Side-chain preferences of a minibinder against ribosomal protein bL28

A tyrosine on one of its helices marks the binding site on large ribosomal subunit protein bL28 from Ehrlichia chaffeensis, offering a partner both an aromatic ring and a backbone hydrogen bond. From there the site extends across leucines and valines to a short polar loop and a pair of lysines. The binder is a helical miniprotein of 82 residues. All structures and effects described here are computed by modelling the interface, and none is measured.

Target sequence: MSRVCDITGQGKSFGNKVSHSNRKTKRAYLVNLHNVTLVSDILNRKFKFKVSSRTLRTVNYKGGLDLYLLNTSSRKLTDKAQKIKKLVKNAVAKGVKVSL

Starting binder sequence: SRAEEAALAERDLRRLERLARRFEEAAERGEVTDEMIRRFHGLLMRVLVRMIRAGAPEEAIERAGRRFGRVRERVLRRAARQ

Computed backbone of the complex, before any changes:
């Protein structure tokens, strides 16, 4: 059962990266994940995520969920986060008012 | 129209470049405020919104975000030092 950040997938790279040496994956680390609610002002919706403190700080640091998603490569996002990013982009393209 | 949105995005991009320079100068003097950060994020969002509406390629939108994300990182790192 994988414990990874709902937005970035962070949390499994440490254990999986050492499997090629004779070092065992027993050194795998569990990432502390927090249940948070993040708001999309563009979608006027709240989304529940299980995310690391690092990811939460990054989202806040980048100016909120909408700006974070638009500025982050889809390749760095989970499927859940990519779906929300697409919803945000589509709403913007359809002319939804953007509150600043 | 897409052409109008592209022109506005370019205008706002140049405004964002000027704001970014002022933001970095304020950081050097320890004068960064939460209001300045909010204004920076707001203008960046407006640029990205206009790029999307103009049909800009995804890579271009992400590149703009990375460019100005680095500005913010420098500013906030400097503010942490005072």
């Amino acid at each position: 059962m994988s414990r990874v950040c709902d937005i970035t997938g962070q949390g499994k790279s440490f254990g999986n990266k050492v499997s090629h040496s004779n070092r065992k994956t027993k050194r795998a680390y569990l990432v502390n994940l927090h249940n948070v609610t993040l708001v999309s002002d563009i979608l006027n919706r709240k989304f529940k995520f299980k995310v690391s403190s690092r990811t939460l700080r990054t989202v806040n640091y980048k100016g909120g969920l909408d700006l974070y998603l638009l500025n982050t490569s889809s390749r760095k996002l989970t499927d859940k986060a990519q779906k929300i990013k697409k919803l945000v982009k589509n709403a913007v393209a359809k002319g939804v008012k953007v509150s600043l | 129209s897409r052409a109008e949105e592209a022109a506005l995005a370019e205008r706002d991009l140049r405004r964002l470049e000027r704001l970014a320079r002022r933001f970095e100068e304020a950081a050097e003097r320890g004068e960064v405020t939460d209001e300045m950060i909010r204004r920076f994020h707001g203008l960046l969002m407006r640029v990205l919104v206009r790029m999307i509406r103009a049909g800009a390629p995804e890579e271009a939108i992400e590149r703009a975000g990375r460019r100005f994300g680095r500005v913010r990182e420098r500013v906030l790192r400097r503010a942490a030092r005072q």

In the starting complex, binder helix 2 lays L44, M45, V49 and I52 across a hydrophobic surface that includes target L67, L70 and V92, while its H41 and R53 form hydrogen bonds to the target backbone. Helix 3 brings R72 and L76 to the tyrosine, target Y61, and pairs E58 and E62 with target lysines. Every mutation is in the binder, and each variant is compared with the parent sequence, the best design up to that point.

G42→F, in helix 2, is predicted to be harmful. The glycine only grazes target L100, whereas the phenylalanine rests against it. Binder H41, however, loses contact with target K62 and G63, and binder M45 with target D66. Although helix 3 gains contacts, accommodating the ring seems to cost more than it returns.

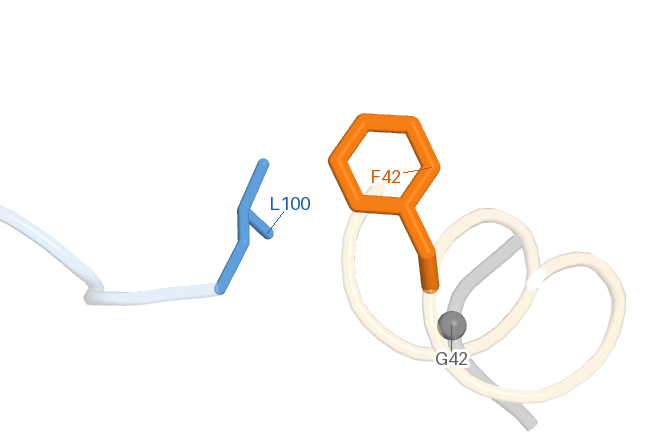
G42→F beside target L100, with the old side chain in gray, the new one in orange and the target in blue. Throughout, dashed lines are the polar contacts of just the one model drawn; some don't hold up in repeat predictions, and the text doesn't count them.

E73→V, in helix 3, is predicted to be harmless but brings no gain. The glutamate lies at the fringe of target Y61, and the valine makes no lasting contact. Binder R72 also leaves target K62, giving up both packing and an unfavorable pairing of positive charges. The starting design remains the parent sequence.

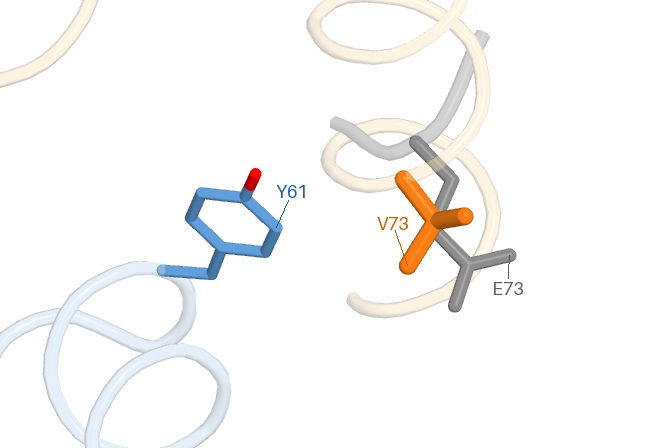
E73→V shown with target Y61.

The variant V49→I/E62→L is a better predicted binder and becomes the parent sequence. In helix 2, I49 meets target V92 and V98 just as the valine does. The larger change is in helix 3, where E62 touches target S73 and forms a salt bridge with target K85. Leucine gives up that bridge and lies along target N71, T72 and S73. Even polar residues offer carbon atoms to pack against, which may explain the gain, although this variant alone cannot separate the two mutations.

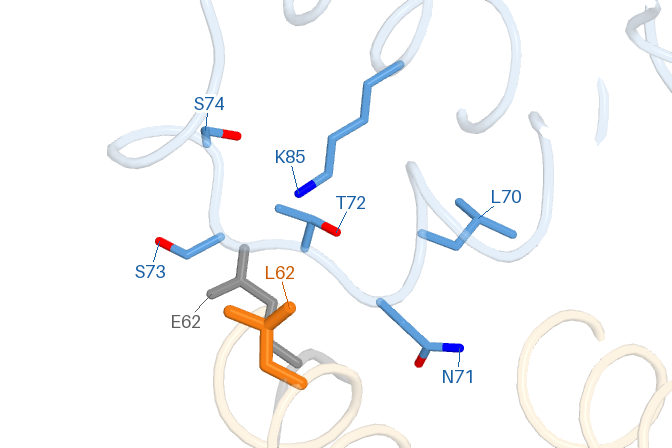
E62→L shown with target L70 to S74 and K85.

L62→Q is expected to reduce affinity greatly. Glutamine keeps the contact with target N71 but loses T72 and S73, and binder H41 moves its hydrogen bond from the backbone of target Y61 to that of G63. An amide, which is costly to remove from water, probably settles against this loop less readily than leucine.

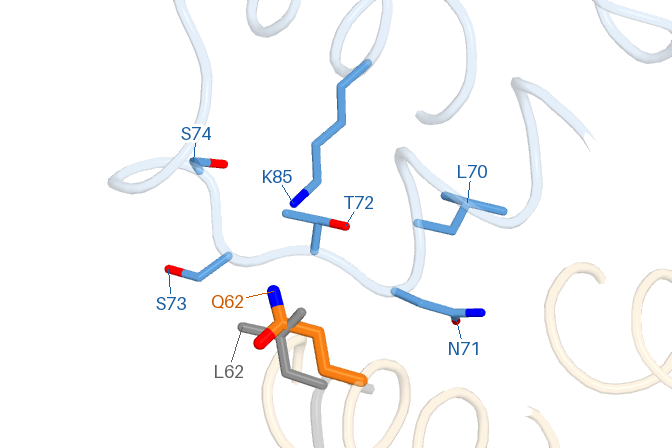
L62→Q shown with target L70 to S74 and K85.

L62→T gives a much poorer predicted binder. Of the target residues that leucine covers, threonine reaches only N71. New hydrogen bonds from binder E58 to target S74 and from the binder G65 backbone to target N71 do not compensate. Threonine is both shorter and more polar than leucine, and either property could contribute.

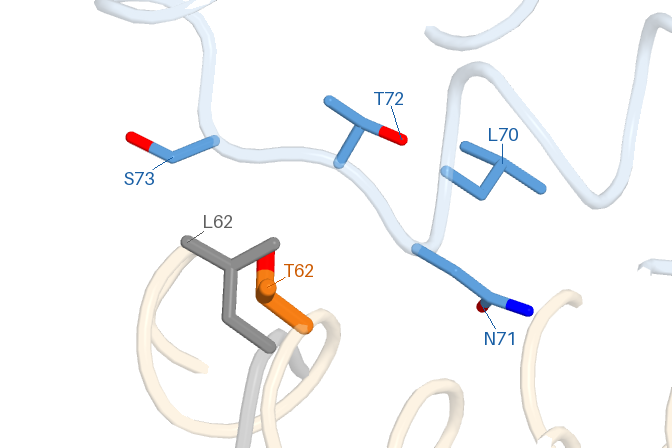
L62→T beside target L70, N71, T72 and S73.

G42→P/R72→Q is expected to leave affinity about unchanged and is not carried forward. Neither glycine nor proline at binder position 42 holds a steady contact. In helix 3, R72 bonds to the backbone of target Y61 and lies against Y61 and K62, whereas glutamine only skims target N60 to G63. The binder shifts, and its H41 finds new hydrogen bonds to target D41 and the G63 backbone, which may offset the losses.

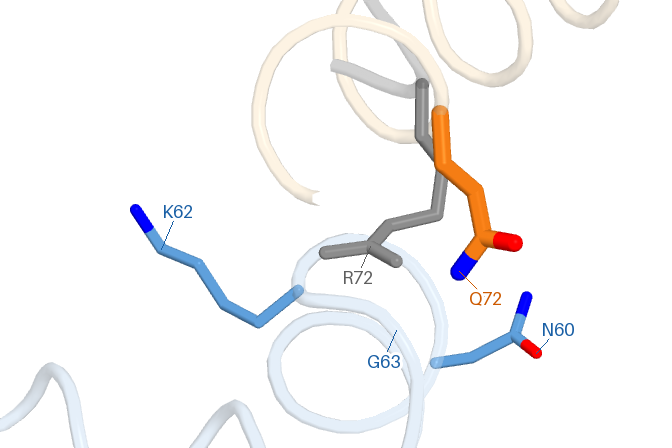
R72→Q near target N60, K62 and G63, with the old binder superimposed on the new pose.

I49→V is predicted to be slightly helpful and is adopted. The valine retains target V92 but, in this model, not V98, so the contacts do not explain the small gain. The new parent sequence differs from the start only by E62→L, which identifies the leucine as the source of the earlier improvement.

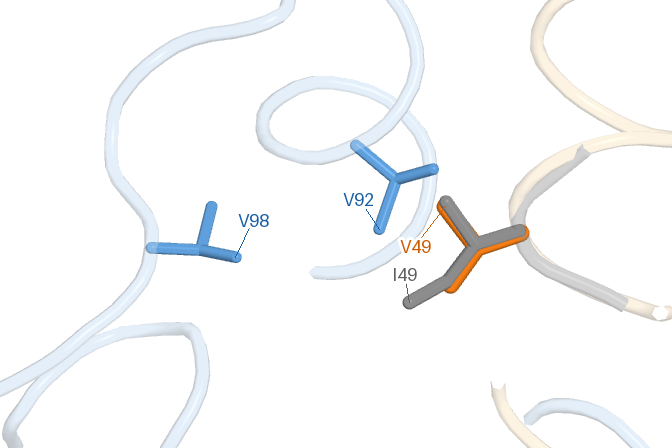
I49→V beside target V92 and V98.

V49→A is predicted to be very harmful. Valine sits against target V92, while alanine scarcely reaches V92 or V98. Further along helix 2, H41 trades its bond to the target Y61 backbone for one to G63. This hydrophobic patch appears to need more than a methyl group, a requirement that valine and isoleucine both meet.

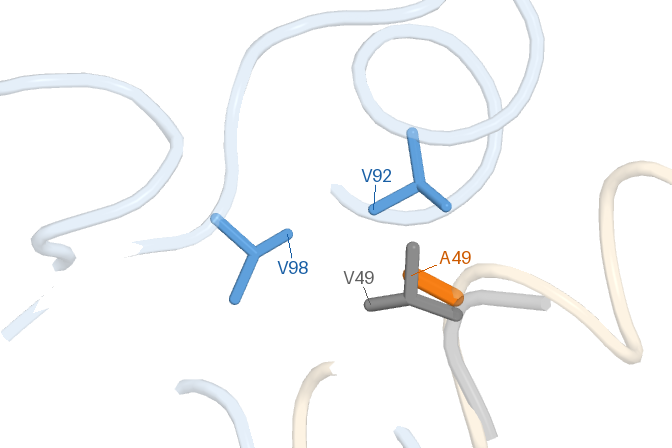
V49→A beside target V92 and V98.

G65→V, in helix 3, is expected to reduce affinity sharply. The glycine passes close to target N71 with little contact. Valine instead meets target L67, the binder adopts a different pose, and its H41 loses target Y61, K62 and L67. The likely value of glycine here is that it leaves room for the helix to approach the target.

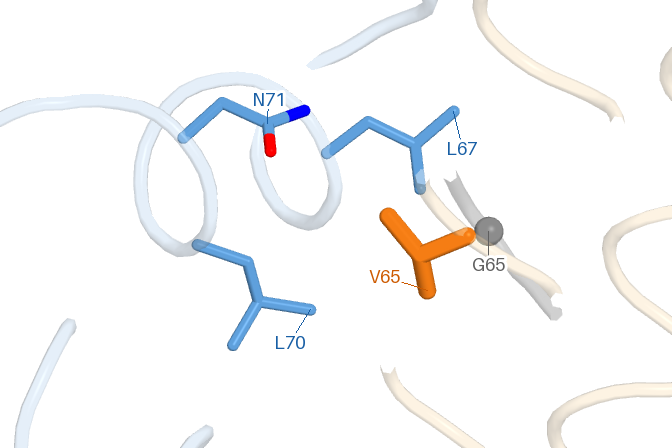
G65→V near target L67, L70 and N71, with the old binder superimposed on the new pose.

The variant V49→A/L62→Q is a far poorer predicted binder. Alanine largely lets go of target V92, and glutamine keeps target N71 without T72 or S73. Each mutation repeats the local loss it causes alone, and a new hydrogen bond from binder R66 to the target N71 backbone does not rescue the pair.

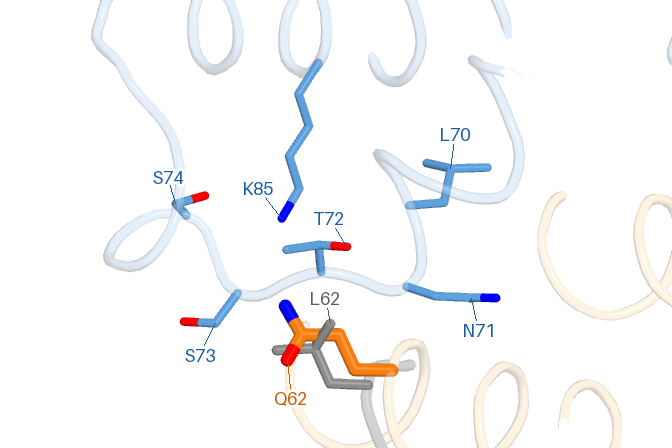
L62→Q in the double variant, shown with target L70 to S74 and K85.

R53→F/L62→H is predicted to be strongly harmful. In the parent sequence, R53 of helix 2 bonds to the backbone of target V92 and L62 covers target N71 to S73. The variant cannot be placed reliably on the target, so its contacts are unknown. Phenylalanine has no side-chain hydrogen bond donor and histidine is more polar than leucine, but the loss cannot be assigned to either.

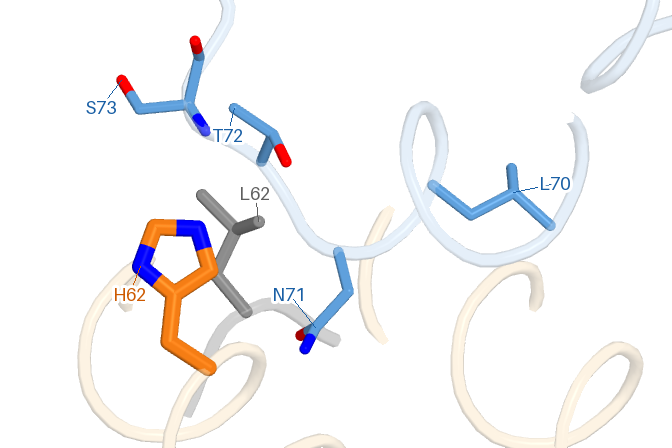
L62→H shown with target L70, N71, T72 and S73.

H41→K/E73→M yields a comparable predicted binder, and the parent sequence stands. Lysine preserves the histidine's contacts with target G63 and L67, drops K62, and bonds to the backbone of G63 instead of Y61. Methionine engages target Y61 more fully than the glutamate does, while binder L76 loses that residue. These exchanges may roughly cancel.

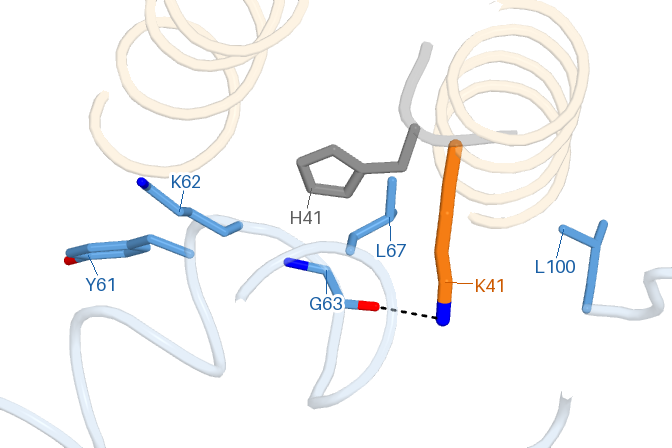
H41→K shown with target Y61, K62, G63, L67 and L100.

A56→D/L62→R is expected to reduce affinity by a large margin. Binder position 56 lies in a loop and has no stable target contact before or after. Arginine spans target N71, T72 and S73 as leucine does, yet binder H41 loses its bond to target Y61 and binder L44 loses target L67. A positive charge near target K85 may be unfavorable, so reaching the loop may not suffice, though an effect of the aspartate cannot be excluded.

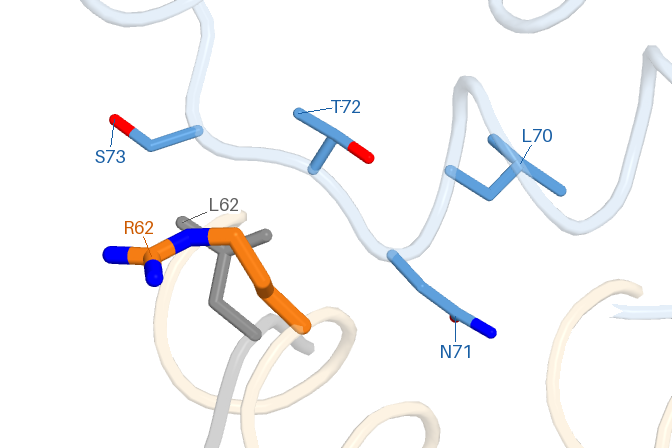
L62→R beside target L70, N71, T72 and S73.

H41→Y makes a poorer predicted binder. The tyrosine keeps the histidine's backbone hydrogen bond and its contacts with target K62, G63 and L67, and adds packing against target Y61. Elsewhere, binder R53 no longer rests on target V92, and binder E58 loses its salt bridge to target K89. The larger ring may fit locally at the expense of the rest of the interface.

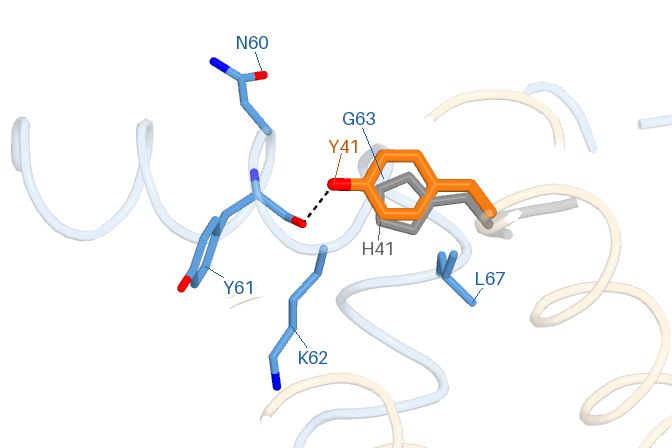
H41→Y shown with target N60 to G63 and L67.

E58→D/A79→L, both in helix 3, is predicted to be harmless, with no benefit to carry forward. Aspartate maintains the glutamate's salt bridges to target K85 and K89, and neither residue at binder position 79 engages the target consistently. Preserving the negative charge seems to be enough.

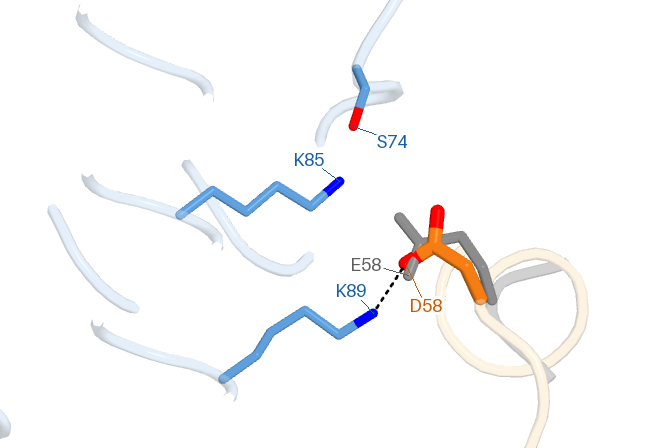
E58→D in the double variant, shown with target S74, K85 and K89.

E58→D alone is expected to have little effect on affinity. Here the aspartate pairs with target K89 but not K85, and binder H41 loses its bond to target Y61, while binder E73 gains one. The exact pairing varies between models, but either acid appears to serve beside these lysines. The parent sequence keeps its glutamate.

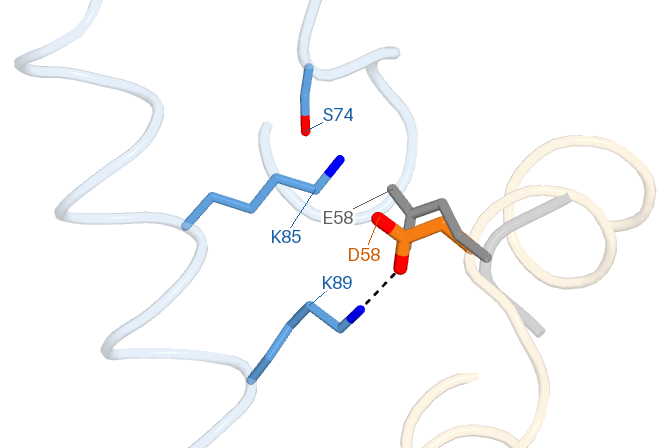
E58→D alone, shown with target S74, K85 and K89.

E73→H is expected to enhance affinity slightly and enters the parent sequence. Like the glutamate, histidine only brushes target Y61, and the contact that is gained lies elsewhere, between binder M45 and target L70. The local contacts offer no clear reason for the improvement.

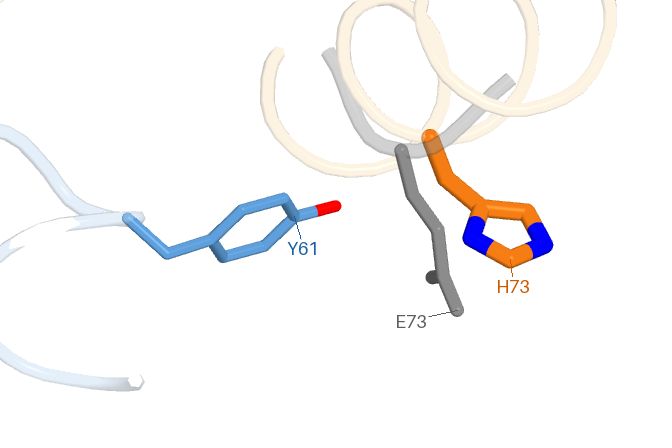
E73→H shown with target Y61.

H41→Y, now in the presence of binder H73, is predicted to be very harmful. Tyrosine again retains the histidine's contacts and adds packing on target Y61, which binder R72 and H73 also engage more closely. Binder M45, however, parts from target L70, and binder R53 again loses its packing against target V92. In both backgrounds, extra contact around target Y61 accompanies losses on the hydrophobic surface, suggesting that the larger ring changes how helix 2 is seated.

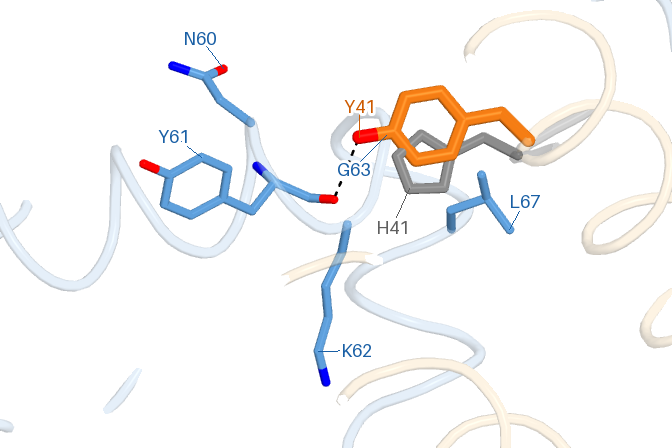
H41→Y in the H73 background, shown with target N60 to G63 and L67.

The best design overall carries E62→L/E73→H. It is a far better predicted binder than the starting design, and its interface is modelled with confidence.

Final binder sequence: SRAEEAALAERDLRRLERLARRFEEAAERGEVTDEMIRRFHGLLMRVLVRMIRAGAPEEAILRAGRRFGRVRHRVLRRAARQ

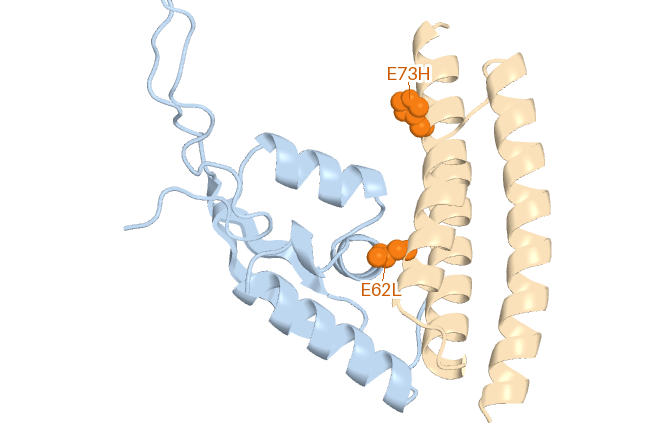
The whole final complex, with the target in pale blue, the binder in pale orange and the side chains that differ from the start as orange spheres.

Taken together, the predictions favor a binder with leucine at position 62, lying along target N71 to S73, and a branched hydrophobic residue at 49 against target V92, with valine slightly ahead of isoleucine. They favor glycine over valine at binder position 65 and histidine over tyrosine at 41, where the side chain bonds to the target backbone. Either acid suits position 58, opposite target K85 and K89, while position 73 is tolerant, with a small preference for histidine. Binder L44, M45 and I52 cover the hydrophobic surface around target L67 and L70, and binder R53 bonds to the target backbone, although none is tested on its own.

The changes to avoid, according to the same predictions, are polar or charged replacements for binder L62, shortening V49 to alanine, and adding bulk in the form of tyrosine at 41, phenylalanine at 42 or valine at 65. Each of those larger residues gains a local contact while others are lost, so an added contact is best judged by what happens across the whole interface.